# Reading a Predicted Antibody Interface on DNA Ligase, One Trial at a Time

Two histidines sit side by side on a helix of this target, and they set the tone for the whole site. Histidine is aromatic, polar and able to hydrogen bond, so it can suit both greasy and polar partners. The target is a DNA ligase from Enterobacteriaceae, possibly just one domain of it; such enzymes seal breaks in DNA strands.

The binder is an antibody Fv, a heavy and a light variable domain. Every verdict on binding below is a computed prediction from a modelled interface, not a measurement.

Target sequence: MEPIEQQLTELRTTLRHHEYLYHVMDAPEIPDAEYDRLMRELRELEAQRPDLITPDSPTQRVARRR

Starting design: VH: QVQLQESGPGLVKPSETLSLTCTVSGGSISNSTSIWGWIRQPPGKGLEWIGSIHYFGITLYNPSLKSRVTISVDTSKNQFSLKMNSMTAADTAVYYCARGKFTPKPGVPDIFSLYFDYWGQGTLVTVSS VL: QSALTQPPSVSGAPGQRVAISCTGSSADIGDSLIVHWYQQLPRTAPKLLIYGNDRRPSGVPDRFSGSQSGTSASLVITGLQPEDEADYFCQSYVLRIEFSVFGTGTKVTVL

H: marks the heavy chain and L: the light chain; residues without a prefix are the target's. Numbering runs sequentially along each chain, not by an antibody scheme.

The histidines are His17 and His18. In the starting design, H:Phe102 and H:Phe112 pack against His17, while H:His54 and H:Phe56 pack against His18. This design is the first current lead.

## 1. H:Tyr55 to Arg, H:Pro109 to Met

Q: In CDR-H2, H:Tyr55 hydrogen-bonds to Glu34 and Arg37. In CDR-H3, H:Pro109 packs against Arg16 and Asp56. I'd welcome your opinion on whether mutating H:Tyr55 to Arg and H:Pro109 to Met pushes the predicted affinity up or down.

A: Down, by a wide margin in the prediction, so the current lead stays. The model can't place either new side chain with confidence. One possible cost is a positive charge brought close to Arg37, though Glu34 would attract it, and the two mutations can't be separated.

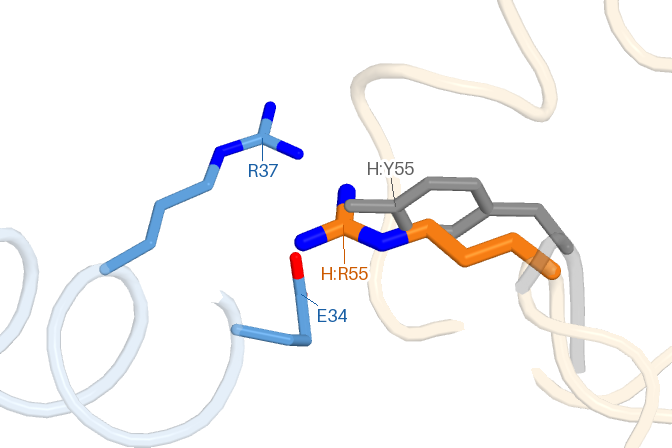
H:Tyr55 to Arg, laid onto the earlier design's pose near Glu34 and Arg37, with the old side chain gray, the new one orange and the target's residues blue. Throughout, dashed lines are the polar contacts of just the one model drawn; the discussion ignores those that don't recur across predictions.

## 2. H:Ser32 to Gln, H:Phe56 to Gly

Q: H:Ser32, in CDR-H1, packs against Leu38. H:Phe56, in CDR-H2, covers His18, Ile30, Pro31 and Glu34. Could you give me your verdict on H:Ser32 to Gln with H:Phe56 to Gly: a predicted help, a hindrance, or neither?

A: A hindrance, and a large one by prediction; the lead is unchanged. No reliable placement emerges for either residue. Glycine has no side chain to replace the broad phenylalanine ring, which probably matters, but the larger Gln may contribute too.

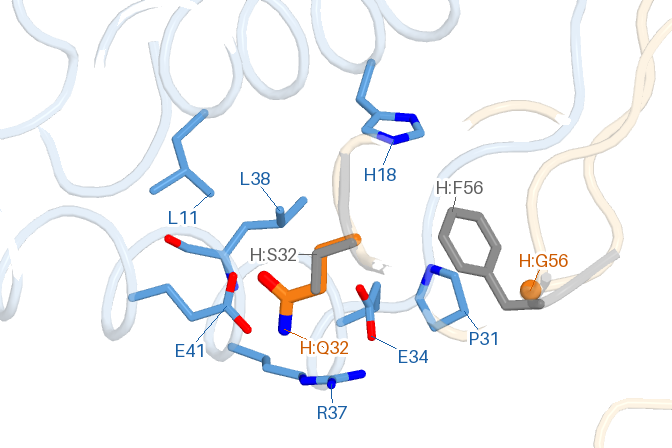
H:Ser32 to Gln and H:Phe56 to Gly, laid onto the earlier design's pose near His18, Pro31, Glu34 and Leu38.

## 3. L:Arg96 to Val, L:Glu98 to Ile

Q: Both residues are in CDR-L3. L:Arg96 only grazes Tyr20 and Met25, while L:Glu98 packs against Leu21 and Met25. I only have budget for variants with better predicted binding. Does L:Arg96 to Val with L:Glu98 to Ile qualify?

A: It qualifies; predicted binding goes up, and this pair becomes the current lead. L:Ile98 now packs against Tyr20, Leu21 and Val24, while L:Val96 still makes only slight contact with Tyr20. Elsewhere, H:Leu60 gains packing on Leu21, and L:Tyr93 gains packing and a hydrogen bond at His17. A greasy side chain likely suits this patch better than a charged one, though the mutations arrived together.

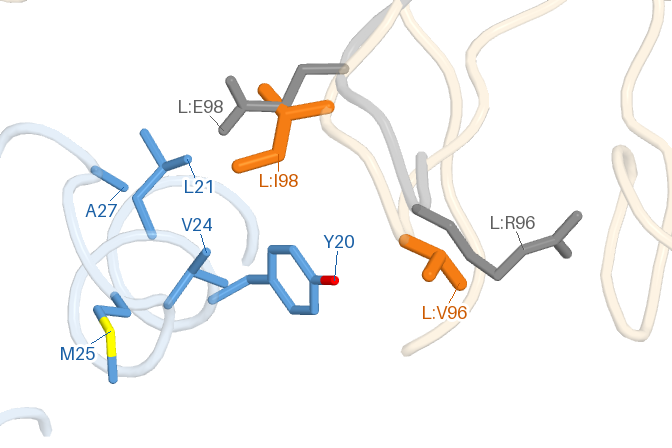
L:Arg96 to Val and L:Glu98 to Ile near Tyr20, Leu21, Val24 and Met25.

## 4. H:Phe102 to Trp, H:Pro104 to Ala

Q: These are CDR-H3 positions. H:Phe102 packs against Thr13 and His17, and H:Pro104 against Thr9 and Thr13. Is predicted binding gained or reduced with H:Phe102 to Trp and H:Pro104 to Ala?

A: Reduced, heavily, according to the prediction, and the lead holds. H:Trp102 keeps both partners, but H:Ala104 has only slight contact with Thr13. H:His54 picks up His17, while L:Tyr93 loses it and H:Lys101 no longer packs on Glu10. The bulkier ring may have disturbed its neighbours; the pairing leaves that open.

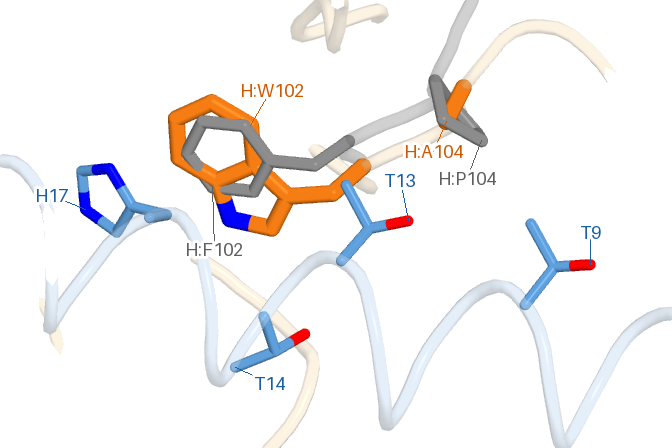
H:Phe102 to Trp and H:Pro104 to Ala near Thr9, Thr13 and His17.

## 5. H:Pro109 to Tyr, L:Arg55 to Met

Q: H:Pro109 packs against Arg16 and Asp56. L:Arg55, in CDR-L2, makes slight contact with Met1 and Gln6. Does mutating H:Pro109 to Tyr and L:Arg55 to Met push the predicted affinity up or down?

A: Down, and far down in the prediction; the lead stays put. H:Tyr109 merely brushes Arg16 and Asp56, and L:Met55 has no lasting contact. A larger ring evidently doesn't guarantee more packing here, but these modest changes don't fully explain so large a predicted drop.

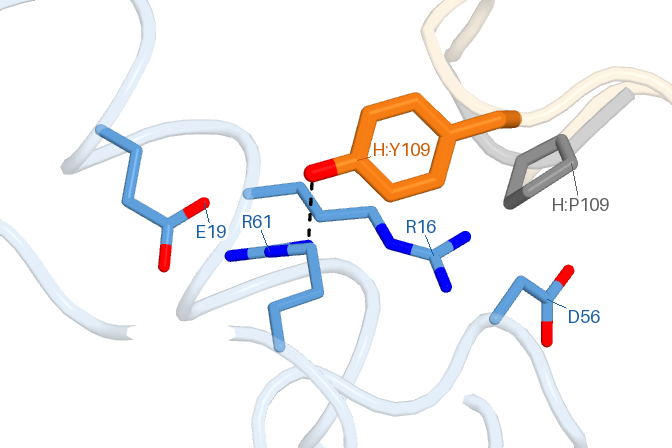
H:Pro109 to Tyr near Arg16 and Asp56.

## 6. H:Thr33 to Ser, H:Thr59 to Ala

Q: In CDR-H1, H:Thr33 packs against Glu10 and Leu11. In CDR-H2, H:Thr59 lightly touches Pro28. What's your verdict on H:Thr33 to Ser with H:Thr59 to Ala: a help, a hindrance, or neither for predicted binding?

A: A hindrance, again a large one as modelled, so nothing is carried forward. H:Ser33 still packs on Glu10 but loses Leu11, consistent with the missing methyl group. H:Ala59 touches Pro28 as lightly as before. The size of the predicted loss goes beyond what these contacts show.

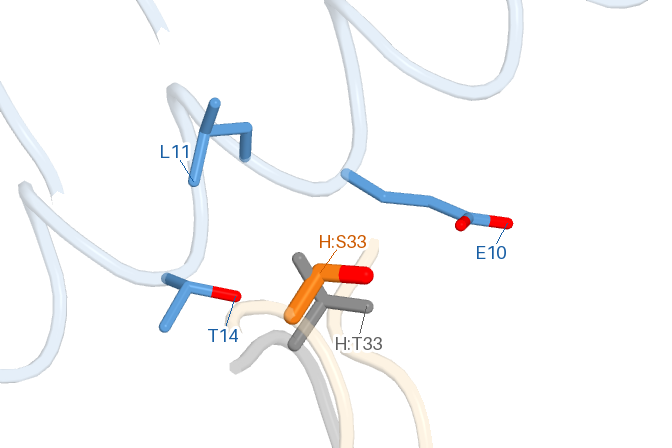
H:Thr33 to Ser near Glu10 and Leu11.

## 7. H:Thr103 to Asp, L:Tyr51 to Trp

Q: H:Thr103, in CDR-H3, has light contact with Thr13. L:Tyr51, a framework residue, has light contact with Gln6. If I can only pay for predicted improvements, do H:Thr103 to Asp and L:Tyr51 to Trp make the cut?

A: They don't; predicted binding falls sharply and the lead survives. Neither replacement gets a dependable position in the model. The old contacts were slight, so they don't explain the result, and neither mutation can be singled out.

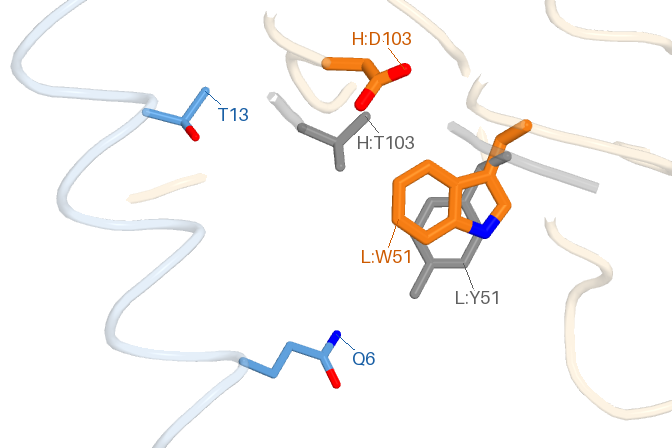
H:Thr103 to Asp near Thr13, and L:Tyr51 to Trp near Gln6.

## 8. H:Phe56 to Ile, H:Phe112 to Trp

Q: H:Phe56 packs against His18, Ile30, Pro31 and Glu34. H:Phe112, in CDR-H3, packs against Thr13, Arg16 and His17. Is predicted binding gained or reduced with H:Phe56 to Ile and H:Phe112 to Trp?

A: Reduced, by a large predicted margin; the lead remains. The modelled interface is too uncertain to assign new contacts. Isoleucine is greasy but lacks an aromatic ring, a plausible loss beside His18, while tryptophan asks for more room at position 112.

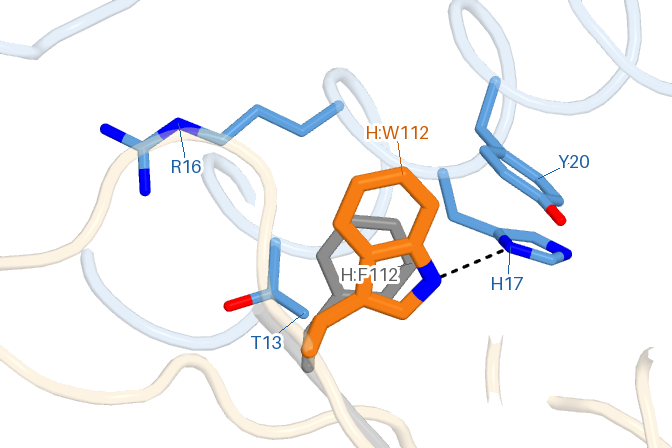
H:Phe112 to Trp near Thr13, Arg16 and His17.

## 9. H:Tyr55 to Phe, L:Tyr93 to Met

Q: H:Tyr55 hydrogen-bonds to Glu34 and Arg37. L:Tyr93, in CDR-L3, packs against His17 and hydrogen-bonds to it. Which way do H:Tyr55 to Phe and L:Tyr93 to Met move the predicted affinity, up or down?

A: Down, steeply, in the prediction, and the lead is kept. Neither new residue can be placed with confidence. Both mutations remove a hydroxyl where the old side chain formed hydrogen bonds, which is the likeliest shared reason.

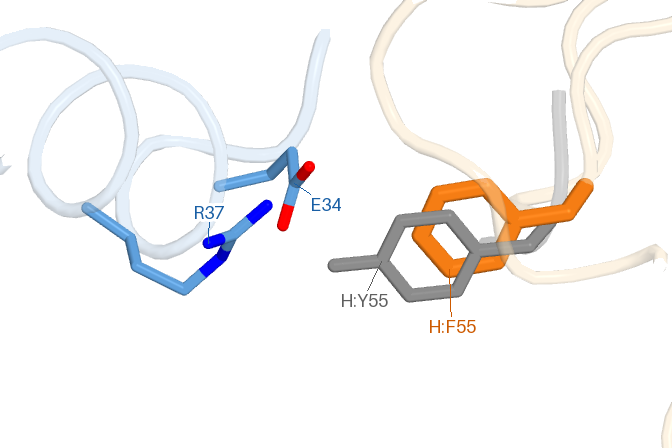
H:Tyr55 to Phe near Glu34 and Arg37.

## 10. H:Lys101 to Arg, L:Arg55 to Trp

Q: H:Lys101, in CDR-H3, packs against Glu10 and forms a salt bridge with it. L:Arg55 lightly touches Met1 and Gln6. Would you call H:Lys101 to Arg with L:Arg55 to Trp a help, a hindrance, or neither for predicted binding?

A: A hindrance, and a severe one by prediction; the lead doesn't change. No firm contacts can be read for either newcomer. Arginine keeps the positive charge, so charge alone doesn't account for the result, and the tryptophan may share the blame.

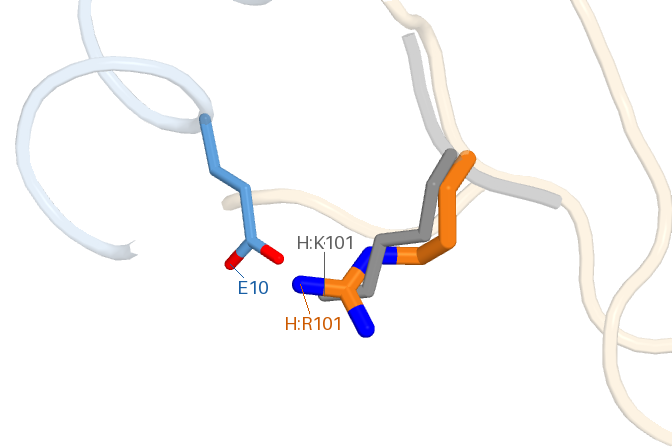
H:Lys101 to Arg near Glu10.

## 11. H:His54 to Tyr, L:Val94 to Ile

Q: H:His54, in CDR-H2, packs against His18. L:Val94, in CDR-L3, has no lasting contact with the target. My budget covers only variants predicted to bind better. Do H:His54 to Tyr and L:Val94 to Ile qualify?

A: They qualify; predicted binding improves, and both mutations enter the current lead. H:Tyr54 packs on both His17 and His18 and hydrogen-bonds to His17. L:Ile94 still has no steady contact, and H:Pro104 stops packing on Thr13. Tyrosine's larger ring and hydroxyl plausibly suit the histidine pair, though the partner mutation isn't ruled out.

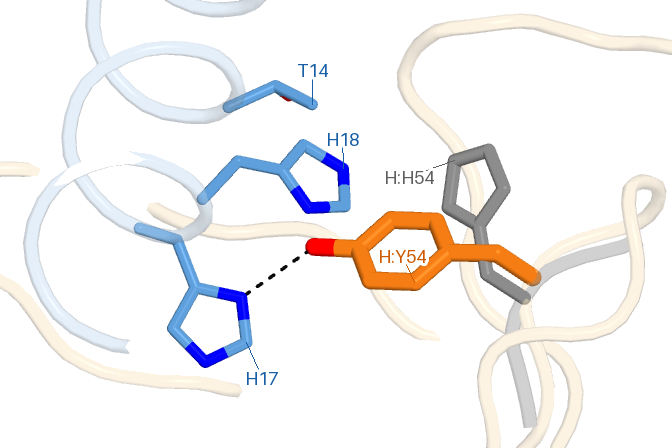
H:His54 to Tyr near His17 and His18.

## 12. H:Phe56 to Met, H:Phe102 to Trp

Q: In the current lead, H:Phe56 packs against His18, Ile30 and Glu34, and H:Phe102 against Thr13 and His17. With H:Phe56 to Met and H:Phe102 to Trp, is predicted binding gained or reduced?

A: Reduced, by a lot in the prediction, leaving the lead as it was. Neither residue settles into a trustworthy modelled position. Methionine is greasy but not aromatic, which may matter beside His18; the tryptophan could equally be responsible.

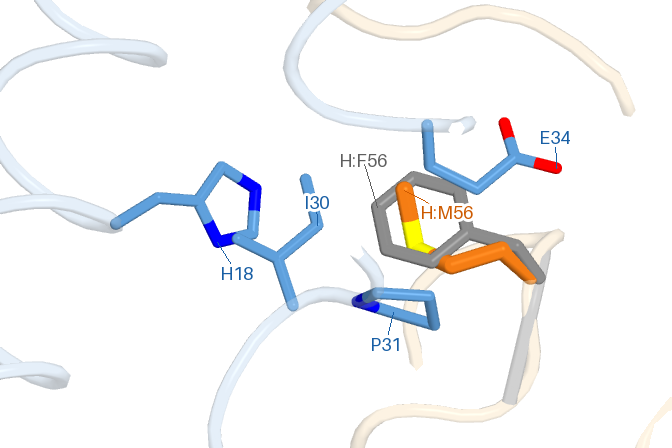
H:Phe56 to Met, laid onto the earlier design's pose near His18, Ile30 and Glu34.

## 13. H:Ser32 to His, L:Tyr93 to Asn

Q: H:Ser32 packs against Leu38, and L:Tyr93 both packs against and hydrogen-bonds to His17. Do H:Ser32 to His and L:Tyr93 to Asn push the predicted affinity up or down?

A: Down, with another large predicted loss; the lead stands. The new contacts can't be read reliably. Asparagine is polar but has no ring, so it probably can't replace tyrosine's packing on His17. The role of H:His32 stays unclear.

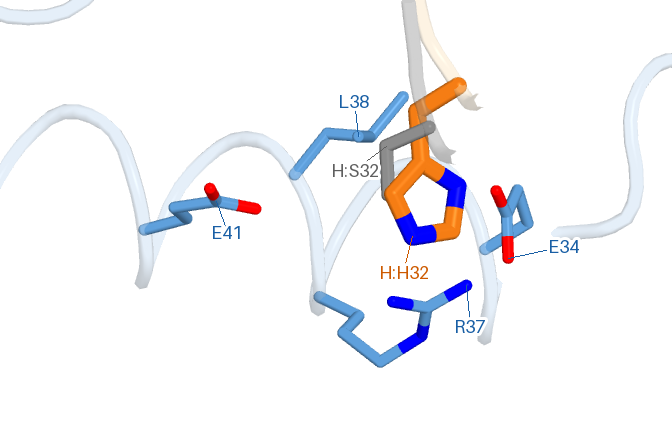
H:Ser32 to His near Glu34, Arg37 and Leu38.

## 14. H:Tyr55 to Asn, H:Phe102 to Thr

Q: H:Tyr55 hydrogen-bonds to Glu34 and Arg37, and H:Phe102 packs against Thr13 and His17. Your verdict on H:Tyr55 to Asn with H:Phe102 to Thr: a predicted help, a hindrance, or neither?

A: A hindrance, with predicted binding much weaker and the lead retained. H:Asn55 only skims Glu34, and H:Thr102 keeps Thr13 but loses His17. H:Ser32 gains a hydrogen bond to Glu34, while H:Ile58 and H:Leu60 stop packing on Pro28. Two smaller, non-aromatic side chains probably leave too little contact.

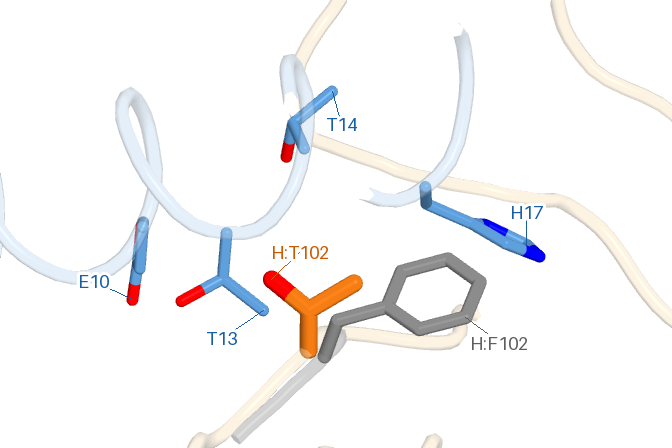
H:Phe102 to Thr near Thr13 and His17.

## 15. H:Tyr55 to Pro, H:Leu60 to Asn

Q: H:Tyr55 hydrogen-bonds to Glu34 and Arg37. H:Leu60, also in CDR-H2, packs against Leu21 and Pro28. Given a budget for predicted gains only, would you fund H:Tyr55 to Pro and H:Leu60 to Asn?

A: No; predicted binding drops sharply, and the lead is untouched. The model offers no secure position for either residue. Proline's side chain can't hydrogen bond, and asparagine puts a polar group beside greasy Leu21 and Pro28. Either could plausibly hurt.

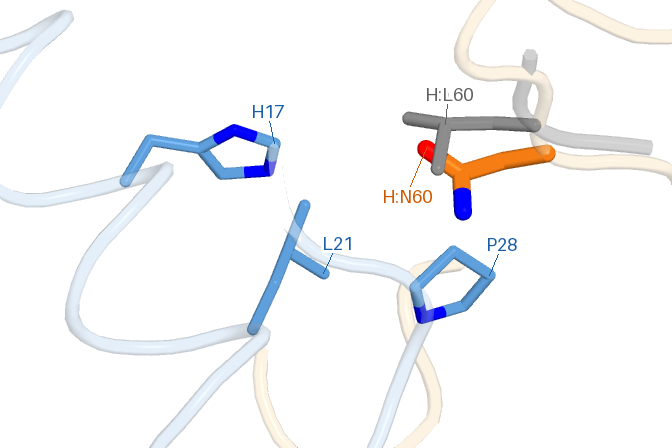
H:Leu60 to Asn near Leu21 and Pro28.

## 16. H:Phe56 to Tyr, L:Phe99 to Ser

Q: H:Phe56 packs against His18, Ile30 and Glu34. L:Phe99, in CDR-L3, has no lasting target contact. Is predicted binding gained or reduced with H:Phe56 to Tyr and L:Phe99 to Ser?

A: Gained, in the prediction, and the pair becomes the current lead. H:Tyr56 keeps all three packing partners and adds a hydrogen bond to His18. H:Thr33 gains one to Glu10, while H:Tyr55 loses its bond to Glu34 but keeps Arg37. L:Ser99 still lacks steady contact. Keeping the ring while adding a hydroxyl is the likely benefit, with the light-chain mutation's share unknown.

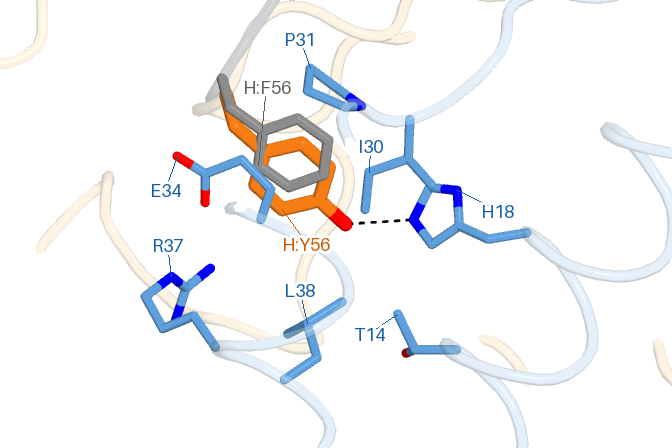
H:Phe56 to Tyr near His18, Ile30 and Glu34.

## The final design

The lead from trial 16 is the overall best, predicted to bind far better than the starting design. It combines the mutations from trials 3, 11 and 16.

Final design: VH: QVQLQESGPGLVKPSETLSLTCTVSGGSISNSTSIWGWIRQPPGKGLEWIGSIYYYGITLYNPSLKSRVTISVDTSKNQFSLKMNSMTAADTAVYYCARGKFTPKPGVPDIFSLYFDYWGQGTLVTVSS VL: QSALTQPPSVSGAPGQRVAISCTGSSADIGDSLIVHWYQQLPRTAPKLLIYGNDRRPSGVPDRFSGSQSGTSASLVITGLQPEDEADYFCQSYILVIISSVFGTGTKVTVL

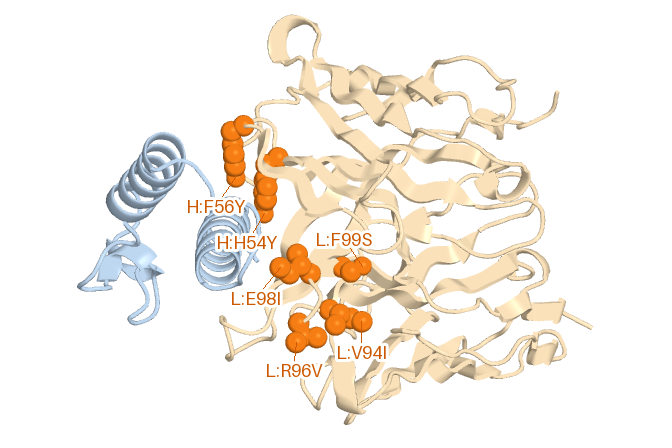
The whole final complex, with the target pale blue, the binder pale orange and the side chains that differ from the start shown as orange spheres.

## What this target wants from a binder

The predictions favor aromatic side chains with a hydroxyl around the histidine pair. H:Tyr54 and L:Tyr93 meet His17, and H:Tyr56 meets His18. At position 56, glycine, isoleucine and methionine all accompany large predicted losses, so greasiness alone seems insufficient.

They also favor keeping H:Phe102 and H:Phe112 against Thr13 and His17. Tryptophan fares badly at both positions and threonine at 102, always alongside another mutation.

Near Arg37, H:Tyr55 looks valuable: Arg, Phe, Asn and Pro all appear in much weaker predicted variants. Around Tyr20, Leu21, Val24 and Pro28, greasy residues such as L:Ile98 and H:Leu60 fit the pattern, and a charged or polar replacement is a risk. At Glu10, H:Lys101 supplies the matching positive charge, and even arginine is not a safe swap in the one pair tried.

Small residues deserve care too. H:Ser32, H:Thr33 and H:Pro109 are best left alone on this evidence, although the contacts don't fully explain why. Since every trial paired two mutations, these are leanings to test singly, not settled rules.